Client: One lysine stands out on this Flavobacterium lipoprotein: it lies on a strand, amid polar neighbours, and offers a positive charge to any binder. These are the starting sequences.

Target, the lipoprotein: MKYRIFVKLFLISFVVGCSNSNTTNKFLLKIDSVIQETDSIHVFYTTNSTIEFNEKASFWKKVNGSSKNQKIEFLFPDTILPKQIRMDLGNNINQQEIVLNKVDFQYKNKSFSLQGKEIYYYFRIDESVTELDKELGTLKRRDSLQARGPSLYPKGDNLFNKLSKFQND
Starting binder, a minibinder of three helices: NKFIDEVEKNINELEKEVKKHKGLEPVKNIRRKGKVLAAFLDFLASENKDDEEIQKEAKRLERRLEKLLKKVEKELKKLEKEEQ

Co-folded model of the target and the binder:
Amino acid sequence: MKYRIFVKLFLISFVVGCSNSNTTNKFLLKIDSVIQETDSIHVFYTTNSTIEFNEKASFWKKVNGSSKNQKIEFLFPDTILPKQIRMDLGNNINQQEIVLNKVDFQYKNKSFSLQGKEIYYYFRIDESVTELDKELGTLKRRDSLQARGPSLYPKGDNLFNKLSKFQND
Amino acid sequence: NKFIDEVEKNINELEKEVKKHKGLEPVKNIRRKGKVLAAFLDFLASENKDDEEIQKEAKRLERRLEKLLKKVEKELKKLEKEEQ
């Protein structure tokens, strides 16, 4: 009579849940940036594919100056799921060159991050007011007399397509 | 890590530029670029706290960059005196 007790306990340890996904119903934009002088960032949005931005679909965020990278969060209103985003990185005429290291998008349990050069697959500069050093990831005003800071627009359809898929059920 | 590799490439170029510079404004530009690279290394380290290889590489490149920026500050002081 054969008997064998090979209980090969494949210990699939149940990992303690470590999910830290964003569970809010709000869209969250985050950037990592060095902004040396205190300033205000103006974020514009549309909820379709147009890039015809206006003041009624926008908000400001004050940023305290620092020589170090800081994470700046832009929480969108509850009912707003942006599909196009413009960022005007300041209105302080005395602002120095801005370093933009990372852009993050988060909605519910989904996130999408752009670091360094990856940012410019989805954003383009407004060349009339903005100078970009792609190798260093730095932005400055094109004219030292302009108050409007460096301005980033959606690049083609790339941002629209990504944000649309990001927000699908 | 491609971001670390890109920083190292940029440091290499700045080291060449400091040897070949042609006046005050190019050296000021090297200082500017060096400071931006330092800020990006600090960001990379903060984003990758539990990656020992990235921590080691970032620290190595920060030391190289510190040495470069010290040379650049000395050269700036010399050049600014010459313009007075």

How does the binder meet that lysine?

Consultant: It is the target's Lys102, and the binder's Glu47, late in helix 2, forms a salt bridge with it, though Glu47 also sits near the like-charged Asp32 of the target. Beside it, Phe43 packs on Asp32, Asn69, Asn101, Lys102 and Gln115. Further back along helix 2, Phe40 packs on Asn101, Val36 on Val99 and Thr138, Leu37 and Lys33 on Leu136, and Arg32 pairs with Glu97 and Asp133. Helix 1 adds Phe3 on Gln115, Glu6 with Lys117 and Lys2 with Glu118. Structures and binding effects here are all a prediction model's plausible estimates; nobody has measured them.

Client: Take a first mutant with three helix 2 swaps: alanine in place of Arg32, tryptophan in place of Phe43 and leucine in place of Glu47. What happens?

Consultant: Predicted binding is much weaker, so the parent stays. Arg32 held Glu97 and Asp133, and Glu47 held Lys102; neither alanine nor leucine has a charge to replace those salt bridges, which probably contributes. The model finds no reliable placement for this mutant, so its new contacts can't be read, nor the blame divided.

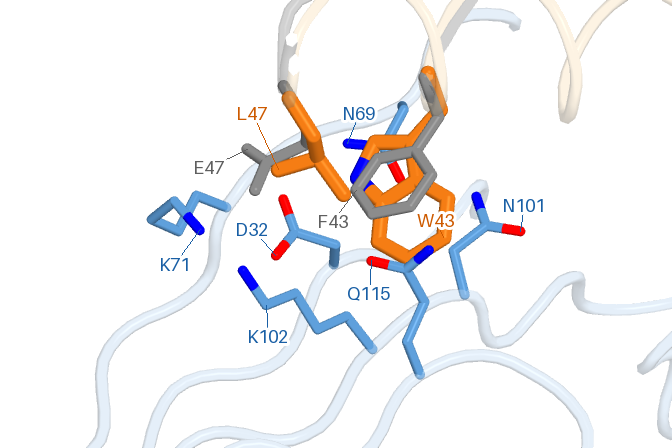
Tryptophan in place of Phe43 and leucine in place of Glu47, laid onto the parent's pose, with the old side chains gray, the new ones orange and target residues including Asp32, Asn101 and Lys102 blue. In every panel, a dashed line is a polar contact in that particular model; some don't hold up in repeat predictions, and the text doesn't count them.

Client: Now tyrosine in place of Phe3, asparagine in place of Val36 and glycine in place of Glu47?

Consultant: This mutant is predicted to diminish binding greatly, and the parent is kept. Val36 packs on Val99 and Thr138, where a polar asparagine is likely a poorer match. Glycine also removes the charge facing Lys102, while Phe3 loses its plain ring on Gln115. With the binding pose uncertain, the three effects can't be separated.

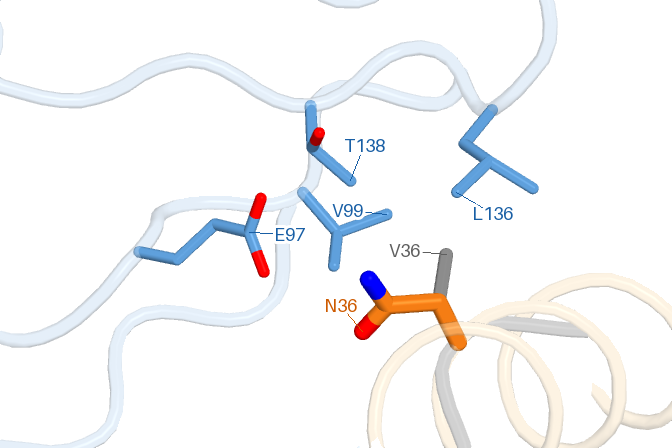
Asparagine in place of Val36, laid onto the parent's pose, near the target's Glu97, Val99, Leu136 and Thr138.

Client: What about a single swap, valine in place of Leu44 in helix 2?

Consultant: Predicted binding is essentially unchanged, and the parent isn't replaced. Leu44 only grazes Gln115, and valine makes no lasting contact, so little was probably at stake there. The binder does shift: Arg32 reaches Leu136, Ala39 reaches Val99 and Asp42 hydrogen-bonds to the backbone of Asn69, while Lys2, Phe3 and Glu6 lose their contacts with Glu118, Gln115 and Lys117.

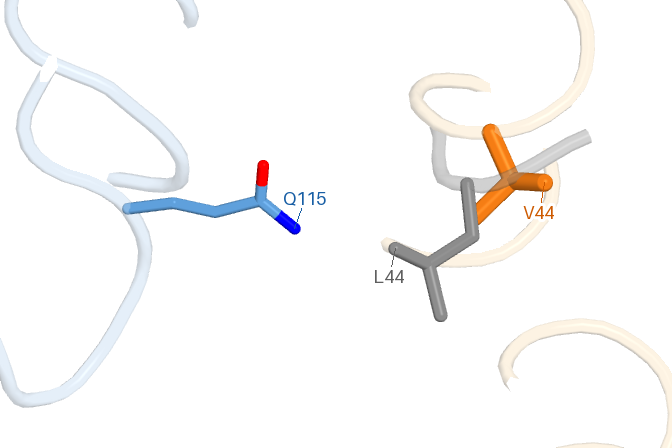
Valine in place of Leu44, near the target's Gln115.

Client: Next, isoleucine in place of Phe3, aspartate in place of Leu37 and threonine in place of Phe43?

Consultant: Predicted affinity decreases sharply; the parent remains. Leu37 packs on the greasy Leu136 of the target, a setting where a charged aspartate is presumably unwelcome. Threonine is also far smaller than the phenylalanine that covers five target residues. No dependable pose emerges, so the share of each swap is unknown.

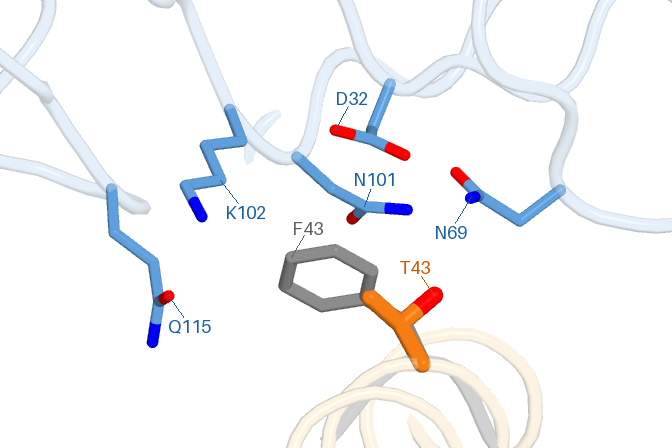
Threonine in place of Phe43, laid onto the parent's pose, near the target's Asp32, Asn69, Asn101, Lys102 and Gln115.

Client: And leucine in place of Phe3, asparagine in place of Arg32 and asparagine in place of Phe40?

Consultant: Predicted binding is reduced, clearly though not drastically, so the parent holds. Asparagine is neutral and can't renew Arg32's salt bridges with Glu97 and Asp133, a likely part of the loss. Phe3 and Phe40 also give up their rings over Gln115 and Asn101, but the model is too unsure of the complex to show what replaces them.

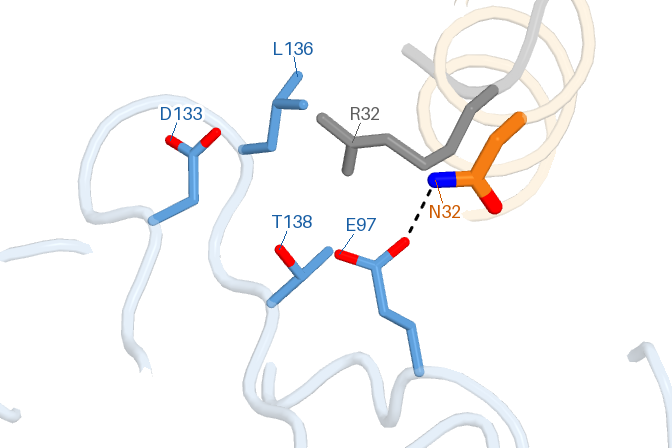
Asparagine in place of Arg32, near the target's Glu97, Asp133, Leu136 and Thr138.

Client: Suppose methionine replaces Arg32, and lysine replaces both Phe43 and Glu47?

Consultant: Much weaker binding is predicted, and the parent is retained. Lysine at 47 turns an attraction to the target's Lys102 into a probable repulsion, and lysine at 43 adds another positive charge nearby. Methionine, meanwhile, has no charge for Glu97 or Asp133. Where the mutant would sit is unresolved, so these losses stay entangled.

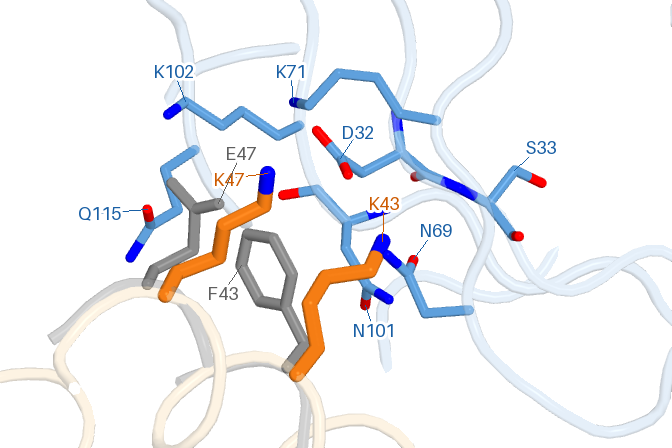
Lysine in place of both Phe43 and Glu47, laid onto the parent's pose, near target residues including Asp32, Lys71, Asn101 and Lys102.

Client: How about glutamate in place of Asn10, asparagine in place of Lys33 and tyrosine in place of Phe40?

Consultant: Binding is predicted to diminish strongly, leaving the parent in place. Asn10, in helix 1, lies at the edge of the target's Glu135, so a glutamate there may bring like charges together. Lys33 also loses its long chain over Leu136, and Phe40 gains a hydroxyl near Asn101. The pose is too doubtful to rank the three.

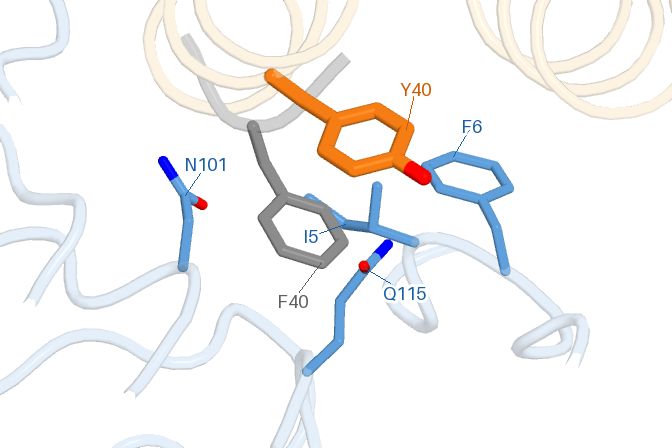
Tyrosine in place of Phe40, with the target's Ile5, Phe6, Asn101 and Gln115 drawn.

Client: Try asparagine in place of Lys2, glutamine in place of Glu6 and lysine in place of Arg32.

Consultant: The predicted loss is large again, and the parent stands. The first two swaps remove charges that pair with the target's Glu118 and Lys117, which plausibly hurts. Lysine keeps the positive charge of Arg32, but whether it still meets Glu97 and Asp133 can't be told without a trustworthy pose.

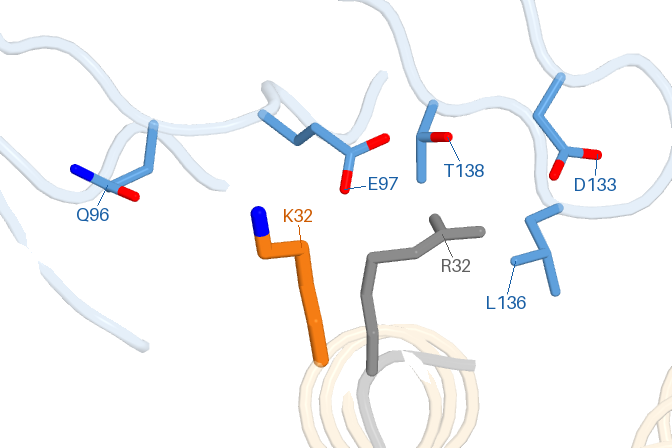
Lysine in place of Arg32, near the target's Gln96, Glu97, Asp133, Leu136 and Thr138.

Client: Then glutamate in place of Arg32, leucine in place of Val36 and isoleucine in place of Glu47?

Consultant: Predicted affinity falls steeply, so the parent is unchanged. Glutamate at 32 would face the acidic Glu97 and Asp133, and repulsion is the likeliest problem. Isoleucine also abandons the charge pairing with Lys102. Leucine stays greasy beside Val99 and Thr138, but its own effect is hidden in this unsettled complex.

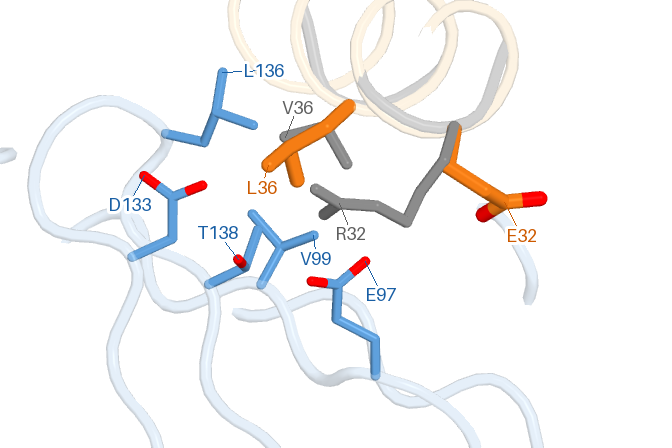
Glutamate in place of Arg32 and leucine in place of Val36, laid onto the parent's pose, near the target's Glu97, Val99, Asp133, Leu136 and Thr138.

Client: What of isoleucine in place of Val36, with glutamate in place of Ser46 and lysine in place of Arg64?

Consultant: Predicted binding is about level with the parent, which is kept. Isoleucine holds Val99 and Thr138 and adds Leu136, as a slightly larger greasy side chain can. Against that, Arg32 loses its salt bridge with Asp133. Positions 46 and 64 have no steady target contact before or after.

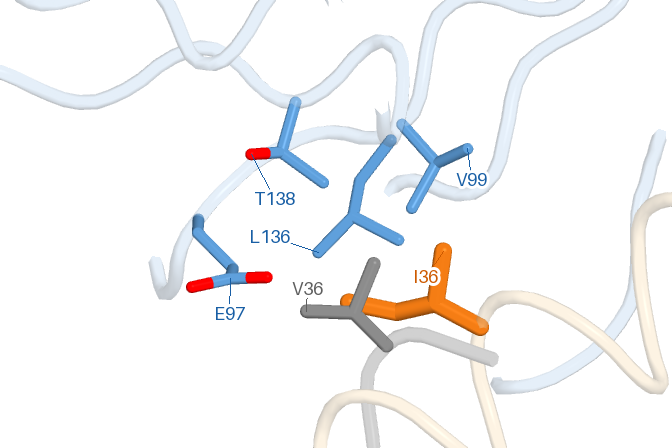
Isoleucine in place of Val36, near the target's Glu97, Val99, Leu136 and Thr138.

Client: And tryptophan in place of Phe43, glutamine in place of Leu44 and tyrosine in place of Glu47?

Consultant: This mutant is predicted to bind far less well, so the parent carries on. Tyrosine can't supply the negative charge that Glu47 offers Lys102, one probable cost. Leu44 had little contact to lose, and tryptophan's part is unclear, since the model settles on no firm arrangement.

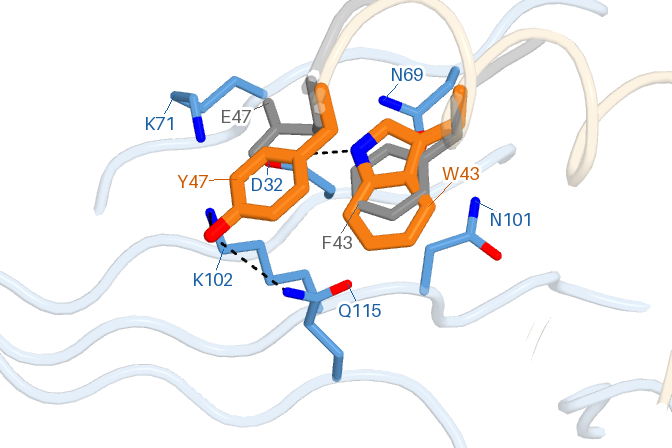
Tryptophan in place of Phe43 and tyrosine in place of Glu47, near target residues including Asp32, Lys71, Asn101 and Lys102.

Client: Consider aspartate in place of Glu6, serine in place of Val18 and histidine in place of Ala39.

Consultant: Predicted binding is improved, and this mutant becomes the parent with all three swaps. Aspartate keeps the salt bridge with Lys117. Histidine packs on the target's Val34, which Ala39 merely brushed, and its larger side chain may help. Ser18 touches nothing steadily, and Arg32 loses Asp133. The gain belongs to the set, not to any one swap.

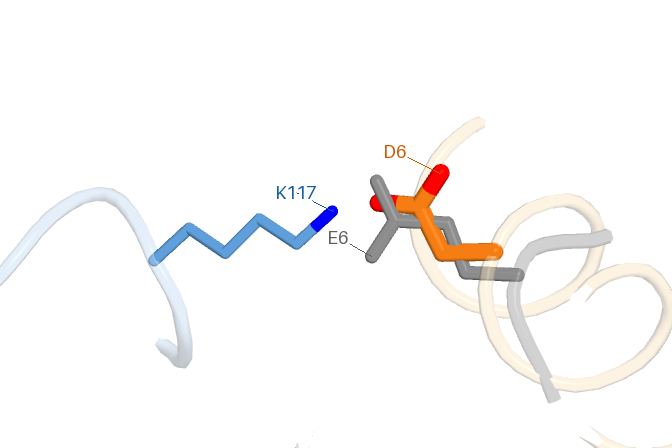
Aspartate in place of Glu6, near the target's Lys117.

Client: On that new parent, what does tryptophan in place of Phe43 do by itself?

Consultant: Predicted binding is weaker, so phenylalanine stays. Yet tryptophan keeps Asp32, Asn101, Lys102 and Gln115, adds Asn69 and hydrogen-bonds to Asp32, while Glu47 gains a salt bridge with Lys71. The losses lie elsewhere: Phe3 leaves Glu118 and Phe40 leaves Asn101. Perhaps the bulkier side chain disturbs its neighbours, but the contacts don't settle it.

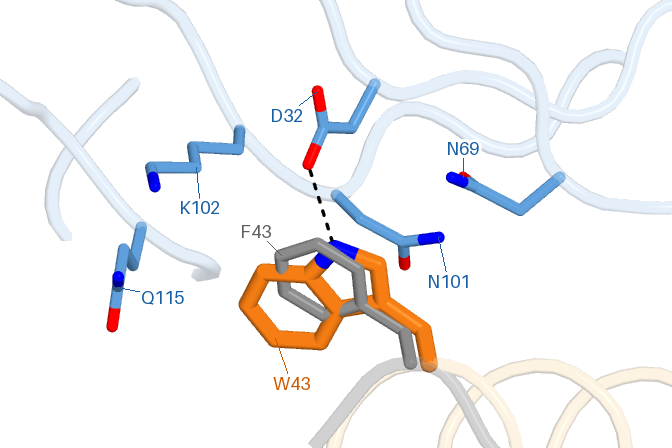
Tryptophan in place of Phe43, near the target's Asp32, Asn69, Asn101, Lys102 and Gln115.

Client: And tyrosine alone in place of Leu37?

Consultant: Predicted affinity decreases, and the parent keeps its leucine. Tyrosine still packs on Leu136, and Arg32 regains Asp133, but Asp6 loses its salt bridge with Lys117. The larger, more polar side chain may fit less well against Leu136; the contacts alone don't prove it.

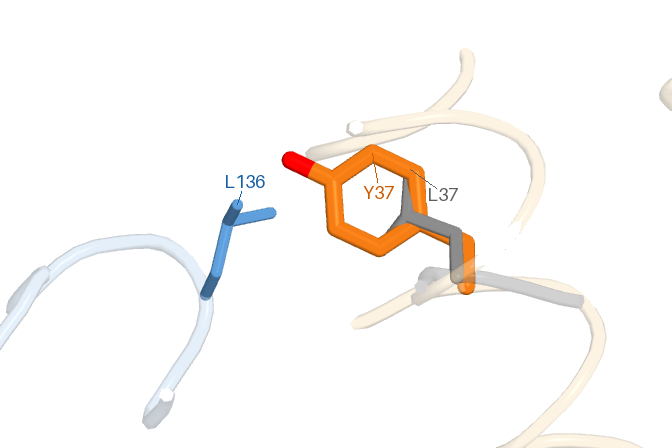
Tyrosine in place of Leu37, near the target's Leu136.

Client: What if glutamine alone takes the place of Phe40?

Consultant: It is predicted to boost binding strongly, and the mutant becomes the parent. Phe40 packs on Asn101 and Gly116; glutamine gives that up and hydrogen-bonds to the backbone of Leu136, a polar contact phenylalanine's side chain can't make. Phe3 now packs on Asn101 and Gly116, though it leaves Gln115 and Glu118. Asp6 packs on Lys117, and Lys2 loses Glu118.

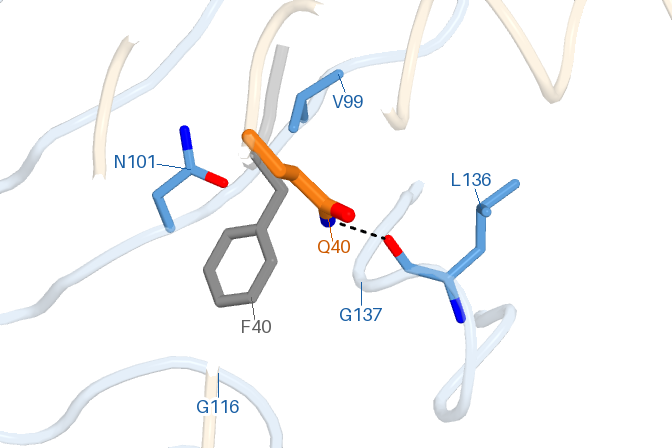
Glutamine in place of Phe40, near the target's Val99, Asn101, Gly116, Leu136 and Gly137.

Client: Add isoleucine in place of Asn10, tyrosine in place of Asn48 and alanine in place of Lys81?

Consultant: Predicted binding is stronger, and all three swaps join the parent. Asn10 trades a hydrogen bond to the backbone of Glu135 for isoleucine's packing on Glu135 and Leu136, a plausible greasy match with the latter. In the loop after helix 2, Tyr48 packs on and hydrogen-bonds to Gln115, which Asn48 never reached. Phe3 regains Gln115, Lys33 pairs with Glu135 and His39 reaches Val99. Ala81 has no steady contact, and the swaps' shares are unknown.

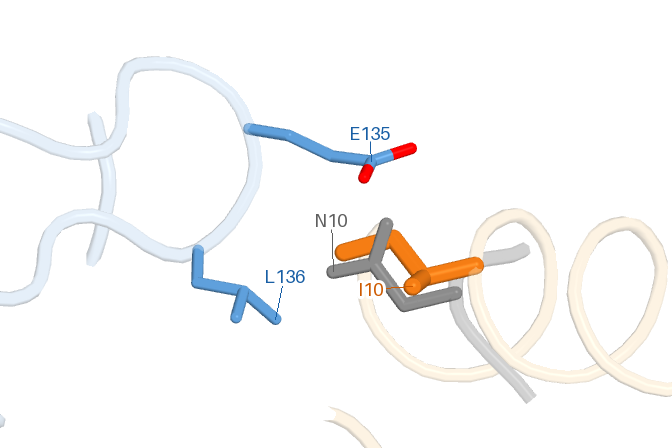
Isoleucine in place of Asn10, near the target's Glu135 and Leu136.

Client: From there, leucine in place of Phe3, asparagine in place of Asp6 and lysine in place of Arg32?

Consultant: Predicted binding is much reduced, so the parent is untouched. Lys32 keeps Glu97 but loses Asp133 and sits near the like-charged Lys140. Leu3 holds only Gln115, without Asn101 or Gly116, and Asn6 leaves Lys117 to hydrogen-bond to the backbone of Glu135. Lys33 loses Glu135, His39 loses Val99 and Glu47 no longer packs on Lys102. Weaker charge pairing is a likely factor, but the swaps act together.

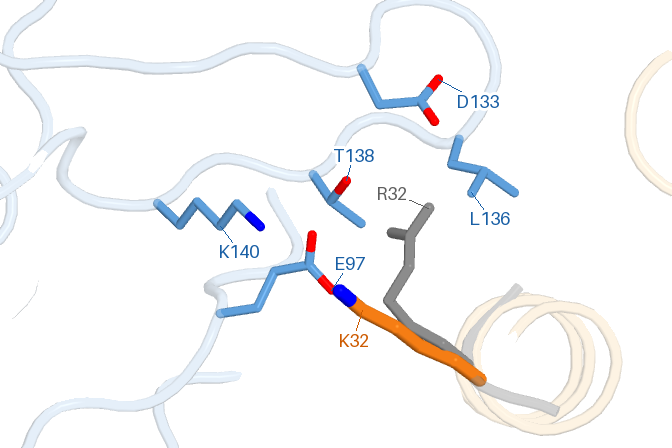
Lysine in place of Arg32, near the target's Glu97, Asp133, Leu136, Thr138 and Lys140.

Client: Which design is best overall?

Consultant: The parent of that last mutant, with Asp6, Ile10, Ser18, His39, Gln40, Tyr48 and Ala81. Its predicted binding is far stronger than the starting design's.

Best design: NKFIDDVEKIINELEKESKKHKGLEPVKNIRRKGKVLAHQLDFLASEYKDDEEIQKEAKRLERRLEKLLKKVEKELKKLEAEEQ

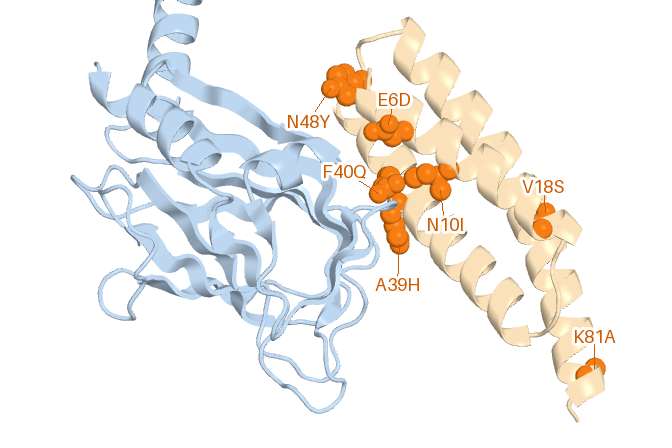
The whole final complex, with the target pale blue, the binder pale orange and the side chains that differ from the start shown as orange spheres.

Client: So what does this target want from a binder?

Consultant: The predictions favor a helix 2 that matches each patch in kind. Arginine at 32 suits acidic Glu97 and Asp133; every replacement tried there accompanies a loss, though always alongside other swaps. Position 36 wants a greasy side chain for Val99 and Thr138: valine serves, and isoleucine sits in a mutant of equal standing. Leucine at 37 suits Leu136, and tyrosine alone is worse. Phenylalanine at 43 is favored over tryptophan, the one replacement tested alone. Glutamate at 47 answers Lys102, and mutants without it all fare far worse, again in combinations.

The clearest single gain is glutamine at 40, near the backbone of Leu136. Histidine at 39, isoleucine at 10 and tyrosine at 48 come with improved sets, so their individual worth is less certain. On helix 1, phenylalanine at 3 and an acid at 6, near Lys117, look worth keeping, though neither is tested alone. Best avoided are negative charge facing Glu97 and Asp133, positive charge facing Lys102, and charge against Leu136 at position 37.